# Mutating an antibody Fv against an XRE-family transcriptional regulator

The target, an XRE-family transcriptional regulator: MEFETTIKERREAAGLTQAELAEAVGVTRQTILYVEKGEYNPSLELAWCIAREFDARIEDVFDLPETADDPM

The starting Fv: VH: QVQLVQSGAEVKKPGASVKVSCKASGYTFTIFAMNWMRQAPGQGLEWMGWIAPLERAATYADKFQGRVTFTLDTSISTAYMELSRLRSDDTAVYYCARLSGSVLQGSALGIWGQGTLVTVSS VL: DVVMTQSPLSLPVTLGQPASISCRSSQSLLYGAGRNFLHWYLQKPGQSPQLLIYEASNRFSGVPDRFSGSGSGTDFTLKISRVEAEDVGVYYCMQSLELPKTFGQGTKLEIK

Predicted complex (target, then binder):
Amino acid sequence: MEFETTIKERREAAGLTQAELAEAVGVTRQTILYVEKGEYNPSLELAWCIAREFDARIEDVFDLPETADDPM
Amino acid sequence: QVQLVQSGAEVKKPGASVKVSCKASGYTFTIFAMNWMRQAPGQGLEWMGWIAPLERAATYADKFQGRVTFTLDTSISTAYMELSRLRSDDTAVYYCARLSGSVLQGSALGIWGQGTLVTVSS
Amino acid sequence: DVVMTQSPLSLPVTLGQPASISCRSSQSLLYGAGRNFLHWYLQKPGQSPQLLIYEASNRFSGVPDRFSGSGSGTDFTLKISRVEAEDVGVYYCMQSLELPKTFGQGTKLEIK
Repeated sequence: MEFETTIKERREAAGLTQAELAEAVGVTRQTILYVEKGEYNPSLELAWCIAREFDARIEDVFDLPETADDPM
Repeated sequence: QVQLVQSGAEVKKPGASVKVSCKASGYTFTIFAMNWMRQAPGQGLEWMGWIAPLERAATYADKFQGRVTFTLDTSISTAYMELSRLRSDDTAVYYCARLSGSVLQGSALGIWGQGTLVTVSS
Repeated sequence: DVVMTQSPLSLPVTLGQPASISCRSSQSLLYGAGRNFLHWYLQKPGQSPQLLIYEASNRFSGVPDRFSGSGSGTDFTLKISRVEAEDVGVYYCMQSLELPKTFGQGTKLEIK
């Protein structure tokens, strides 16, 4: 299952390059490209690193399926 | 506090290889890419590339592609730079460095190792 | 590659007087929300480079307020309002917008 993300929108609103974000979270620029396009399912660690760079929760950055149970 | 501590000076002959270490402390090693720079005596700074620790993937500046290899040992939070087929013009101080912090706080290399002198002489 | 050009390359200054260093990039370093991907470093004799100014105009933690940066796009300036003996060393600008990251040639500041 691929997650939709708000990474590109958040990155561009903050004025960050893909390379800059990649450097900060310890991945390649190509990985950021693939995650932004929804073509790469990030590990929990990568998802946490990306969310932290935006001062956001993982679920705010990575959209969950609408039919998932509401966790509270 | 966040520190990068590099291995000691090396003297090598032309044609040999050198492997410089950069031990990180004070942060989660997998978070930030580790950059490598060098500076020949009396010369400016030159970016050699970086390694992305989460993916163990390296990006090399074109000038160094094919002669330099970046590696990691995450169990001891250490990055390595190995330069092969050394020439006398590879004599330089080699530095590791990473970003000062989160990209929302700026994206400059604010944390540097102390440098490692590599001397290549016949 | 983005070429960074500094001037002057050698800067003798009388103690207590101001100093100014120019850095020019071969392409604009302005991106996104008005951020300039240009940084200034000081390398004191025998030391590793230390960050002074990030993103053109922001002083890094612990840097004295006599250091200031200005400029945007392709033209940037570092100023020292009153040079002190501890300011001796080589100053570098560096761009981080494009890979490879590239440095200026350096400006050697000396007390005359």

The site centred on the target helix bearing E20, E23 and A24, its flanking loops, and a second helix bearing E45, R52 and E53. Below, binder residues are labelled heavy or light and numbered sequentially along each chain; unlabelled residues belong to the target. All structures and outcomes were computed, and none was verified by experiment.

## Step 1: Heavy I31G + P53L

Predicted engagement of the target by the heavy I31G + P53L variant intensified, and it became the running best. In CDR-H1, heavy I31 had leaned on R52 and formed backbone hydrogen bonds with V25 and G26; in CDR-H2, heavy P53 had rested on G26. Both replacements only grazed the target, but heavy E55 gained a backbone bond to G26 while losing its packing against T31. The loops may have settled more favourably, though neither mutation was tested alone.

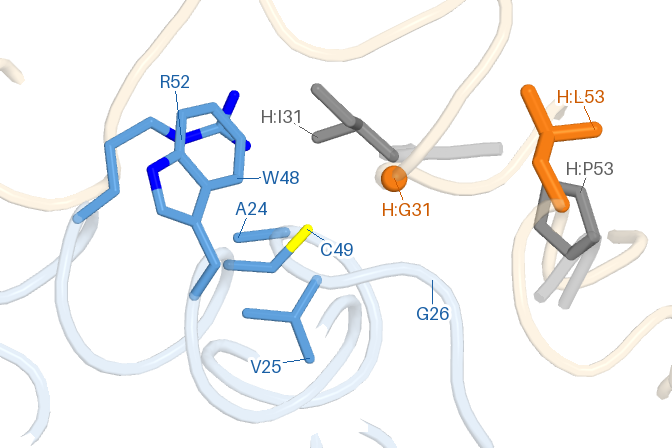
Heavy I31G + P53L near target A24, V25, G26 and R52, with old side chains gray, new ones orange and target residues blue. Here and below, any dashes link polar atoms that lie close in one sampled model; only those that persist from model to model count as bonds in the text.

## Step 2: Light Y31N

Modelled binding with light Y31N held, leaving the running best unchanged. The CDR-L1 tyrosine had covered G15, L16 and T17, whereas asparagine only brushed G15 and T17. Light A33 gained contact with G15, perhaps compensating.

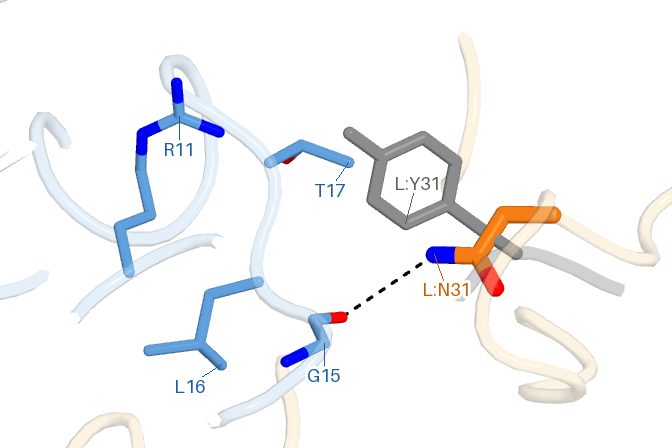
Light Y31N beside target G15, L16 and T17.

## Step 3: Heavy N35K

The change was heavy N35K; the predicted hold on the target was far looser. This CDR-H1 asparagine had hydrogen-bonded to E23. Lysine could in principle pair with glutamate, but no reliable pose emerged. Its length may have been unsuitable where a short amide already reached.

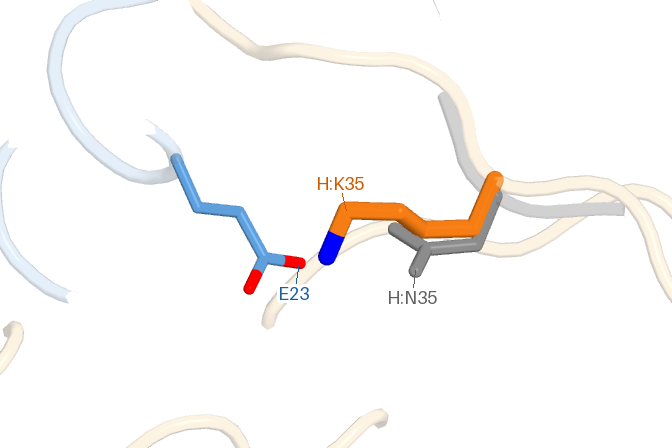
Heavy N35K, laid onto the earlier pose, beside target E23.

## Step 4: Heavy W50R + L104Y

For heavy W50R + L104Y, expected binding was far weaker than the running best's. Heavy W50 in CDR-H2 had lain against E23, and heavy L104 in CDR-H3 against E53 and F54. The variant could not be placed with confidence. Losing tryptophan's broad ring was a plausible cause, but the mutations were not separated.

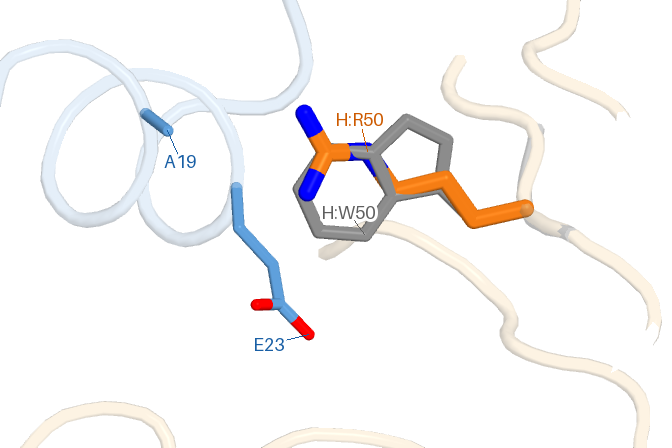
Heavy W50R, laid onto the earlier pose, near target A19 and E23.

## Step 5: Heavy F32Y + L99P

Computed affinity after heavy F32Y + L99P stood far below that of the running best. Heavy F32 in CDR-H1 had met A24 through packing and a backbone bond, while heavy L99 in CDR-H3 had covered E23 and A24. The new pose was uncertain. Proline might have distorted CDR-H3, although the tyrosine could also have contributed.

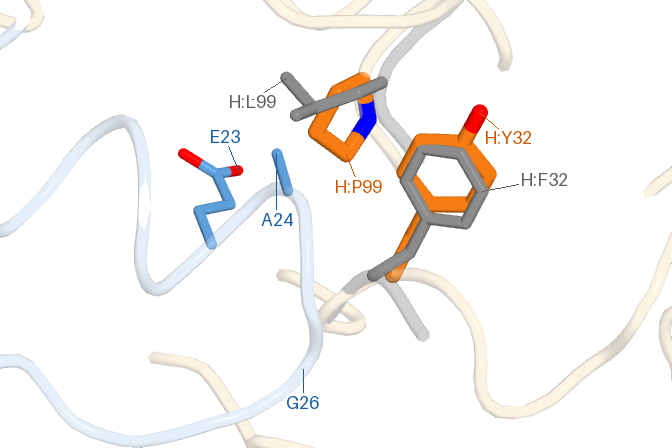
Heavy F32Y + L99P near target E23, A24 and G26.

## Step 6: Heavy V103P

Predicted engagement by the heavy V103P variant persisted essentially unchanged, so valine stayed. Proline kept this CDR-H3 position's contacts with L16 and E20 and added A24, but lacked the backbone NH to bond with E53. Heavy L99 also lost contact with A24. Gains and losses apparently balanced.

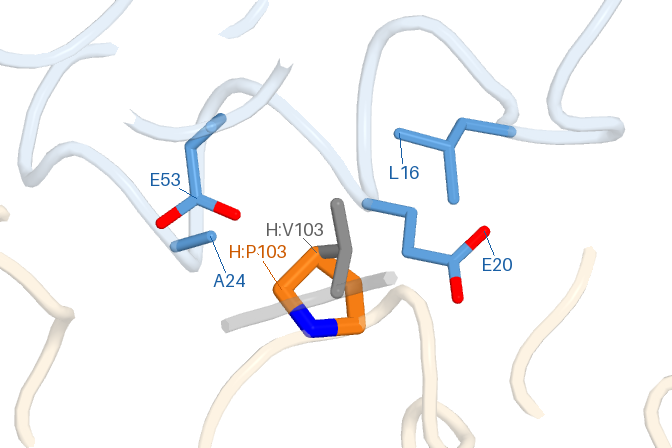
Heavy V103P among target L16, E20, A24 and E53.

## Step 7: Heavy L109K

Modelled binding with heavy L109K worsened. The CDR-H3 leucine had scarcely reached E23, and the variant had no dependable pose, so the contacts did not explain the loss.

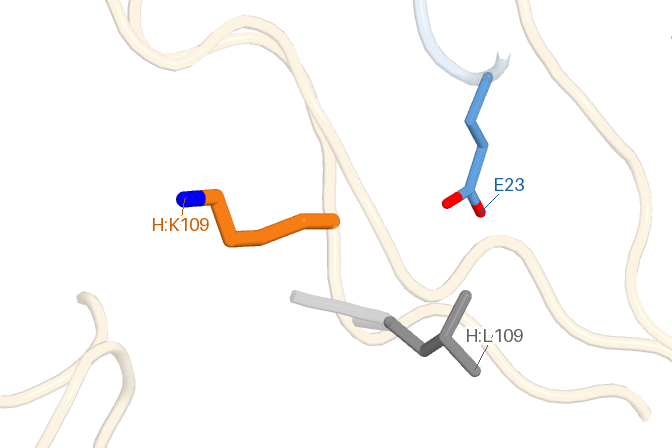
Heavy L109K, laid onto the earlier pose, near target E23.

## Step 8: Heavy L104F

With heavy L104F, the predicted hold was neither tighter nor looser, and the mutation was not kept. Phenylalanine lay against E53 and F54 as leucine had, while heavy S102 lost its hydrogen bond to E53. The larger side chain found no new partner.

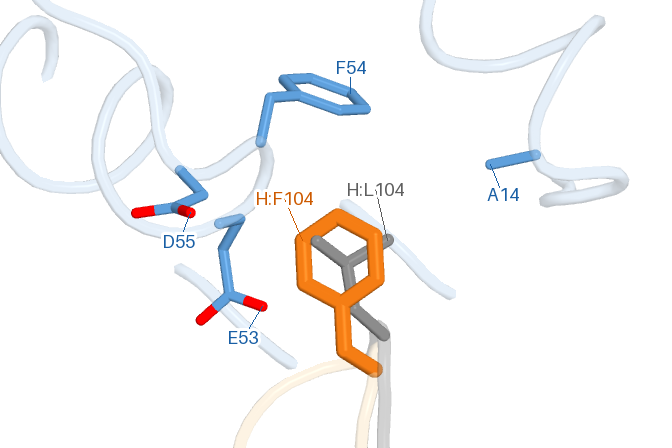
Heavy L104F beside target A14, E53 and F54.

## Step 9: Heavy T30P

For heavy T30P, expected binding was stronger than the running best's, and the mutation was carried forward. Threonine had only skimmed E45, whereas proline packed against it; light Y31 meanwhile lost contact with G15. The ring may have offered the second helix a compact nonpolar surface while stiffening CDR-H1.

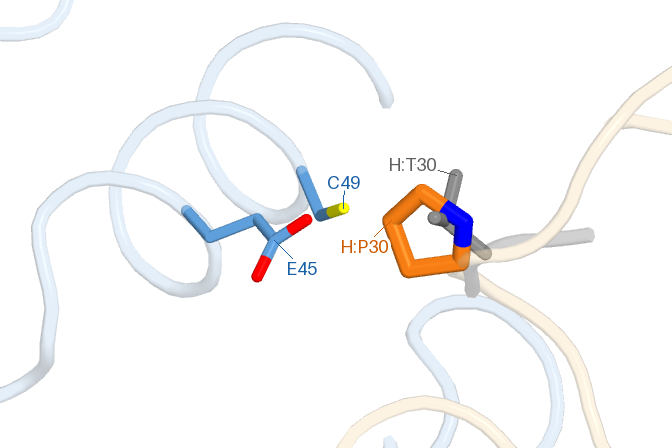
Heavy T30P beside target E45 and C49.

## Step 10: Heavy L53Q + L54Q

Computed affinity after heavy L53Q + L54Q fell far below that of the running best. Heavy position 53 remained in marginal contact with G26. Heavy Q54 kept the backbone bond to G26 and added a hydrogen bond to V25's backbone, but gave up leucine's packing against V27 and L46. Heavy E55 regained packing against T31. Lost hydrophobic contact probably outweighed these gains, though either glutamine could have contributed.

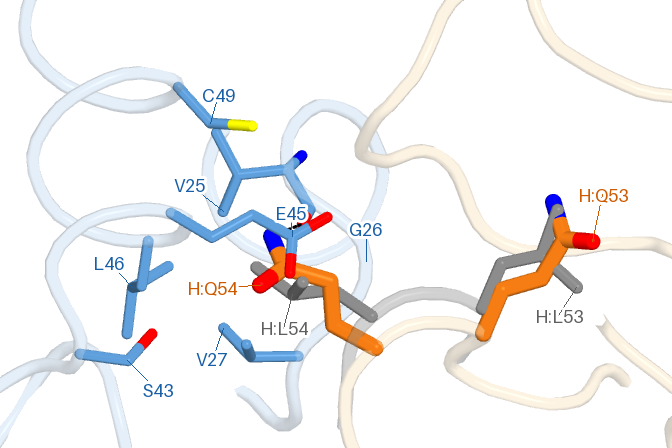
Heavy L53Q + L54Q near target V25, G26, V27, E45 and L46.

## Step 11: Heavy L54Y

Predicted engagement by the heavy L54Y variant waned. Tyrosine retained leucine's contacts with G26, V27, E45 and L46 and added a hydrogen bond to S43. Elsewhere, heavy V103 lost contact with A24, and heavy L104 with L16. The bulkier CDR-H2 residue may have shifted the Fv at CDR-H3's expense.

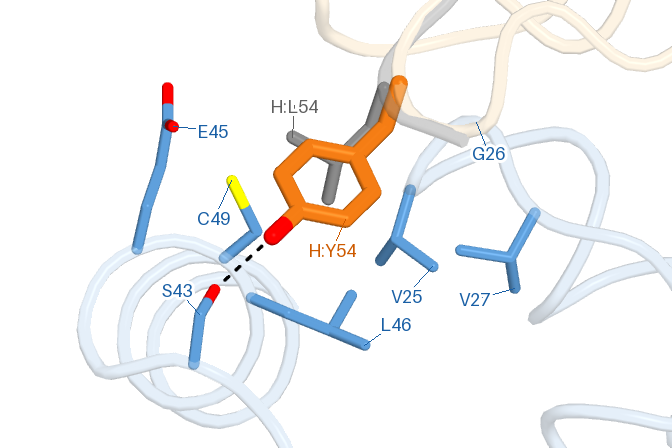
Heavy L54Y near target G26, V27, S43, E45 and L46.

## Step 12: Heavy L104V

Modelled binding with heavy L104V improved, giving a new running best. Leucine had by now been touching L16 and E53; valine nestled against A14, E53 and F54. Light Y31 gained contact with L16, while heavy S107 lost both its packing and its hydrogen bond to E20. Since phenylalanine had brought no gain, compact shape seemed more useful here than bulk.

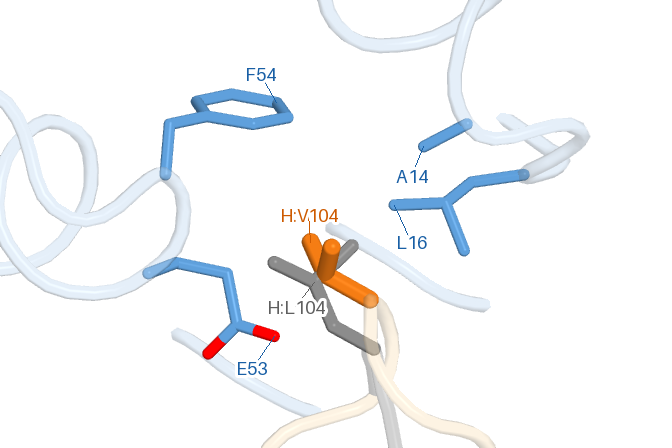
Heavy L104V among target A14, L16, E53 and F54.

## Step 13: Heavy E55D + L99I

The change was heavy E55D + L99I; the predicted hold was far looser. Aspartate, one methylene shorter than glutamate, kept the bonds to the G26 and T28 backbones but lost those to the T28 and T31 side chains, along with packing against T28. Heavy I99 still met E23 and A24, yet heavy V103 lost E20 and A24, and heavy V104 lost E53. Shorter reach, a disturbed CDR-H3, or both could have been responsible.

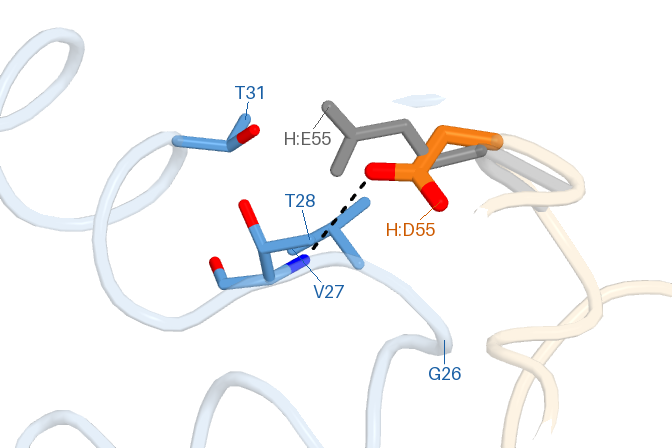
Heavy E55D beside target G26, V27, T28 and T31.

## Step 14: Heavy F29E

For heavy F29E, expected binding was stronger than the running best's, and the mutation was kept. This CDR-H1 phenylalanine had made no consistent target contact. Glutamate formed a salt bridge with R52, which also gained a hydrogen bond to heavy P30's backbone, and light F37 reached L16. These gains apparently outweighed losing heavy V103's contact with E20 and light R35's polar links to G15 and E20.

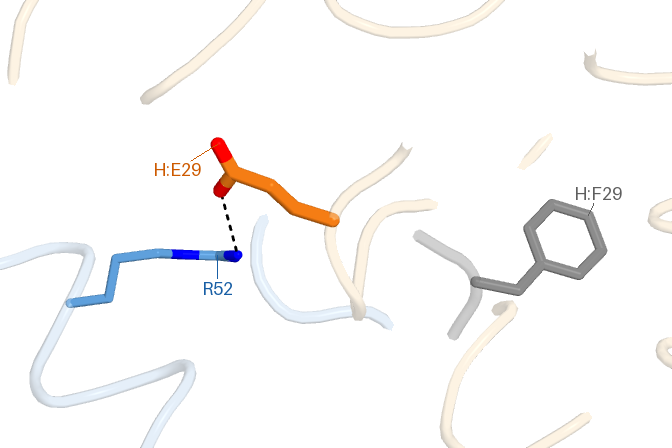
Heavy F29E beside target R52, with the old binder laid onto the new pose.

## Step 15: Heavy L99R

Computed affinity after heavy L99R stood far below that of the running best. Arginine kept contact with A24 and formed a salt bridge with E53, but no longer covered E23. Although heavy G31 gained a backbone bond to V25, heavy P30 lost C49 and R52, and heavy F32 lost its backbone bond to A24. Accommodating the long, charged side chain seemed to unseat CDR-H1.

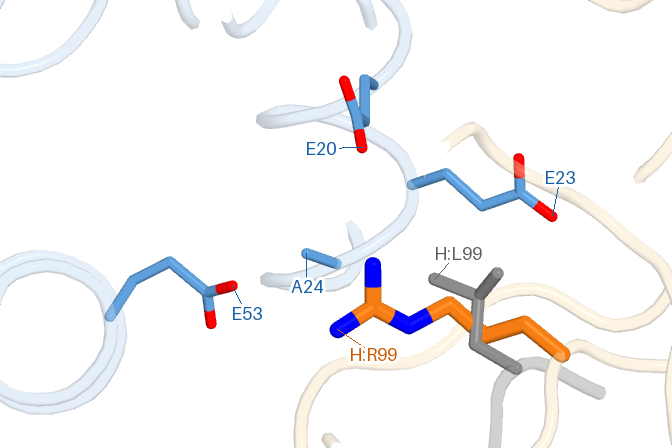
Heavy L99R among target E20, E23, A24 and E53.

## Step 16: Heavy F32N

Predicted engagement by the heavy F32N variant remained about the same, so phenylalanine stayed. Asparagine preserved the backbone bond to A24 without the ring's packing, and heavy P30 lost its bond to R52. The main chain appeared to matter more here than the ring.

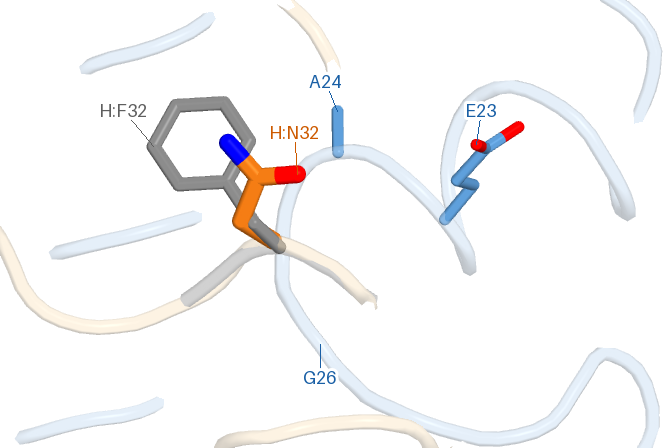
Heavy F32N near target E23, A24 and G26.

## The design with heavy F29E + T30P + I31G + P53L + L104V

The overall best design, reached in step 14, was predicted to bind far better than the starting Fv and had a confidently modelled interface.

Its sequence: VH: QVQLVQSGAEVKKPGASVKVSCKASGYTEPGFAMNWMRQAPGQGLEWMGWIALLERAATYADKFQGRVTFTLDTSISTAYMELSRLRSDDTAVYYCARLSGSVVQGSALGIWGQGTLVTVSS VL: DVVMTQSPLSLPVTLGQPASISCRSSQSLLYGAGRNFLHWYLQKPGQSPQLLIYEASNRFSGVPDRFSGSGSGTDFTLKISRVEAEDVGVYYCMQSLELPKTFGQGTKLEIK

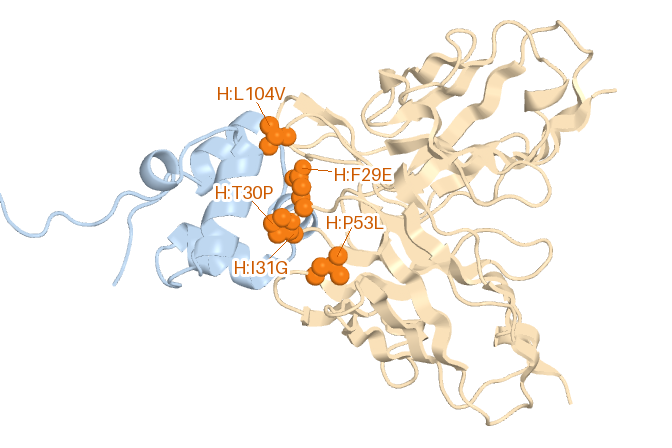
The final complex, with the target pale blue, the binder pale orange and side chains that differ from the start as orange spheres.

## What this target wants from a binder

The predictions favoured enclosing E23 with a short hydrogen-bonding amide at heavy N35, packing from heavy W50 and heavy L99, and a positive charge at light K101. Backbone bonds from CDR-H1 and CDR-H2 secured E23, A24 and G26. Alongside, heavy position 54 did best with aliphatic leucine, and heavy E55 had the length to reach T28 and T31.

Along the second helix, the predictions favoured glutamate at heavy 29 opposite R52, proline at heavy 30, and compact valine at heavy 104. Heavy G31 and heavy L53 were supported only as a pair. Light 31, heavy 32 and heavy 103 each tolerated a substitution.

The predictions argued against positive charges at heavy 35, 99 and 109, and against tyrosine at heavy 54. Arginine at heavy 50, glutamine at heavy 54 and aspartate at heavy 55 were suspect, but tested only in pairs. A new hydrogen bond or salt bridge did not ensure better predicted binding, and had to be weighed against the packing lost around it.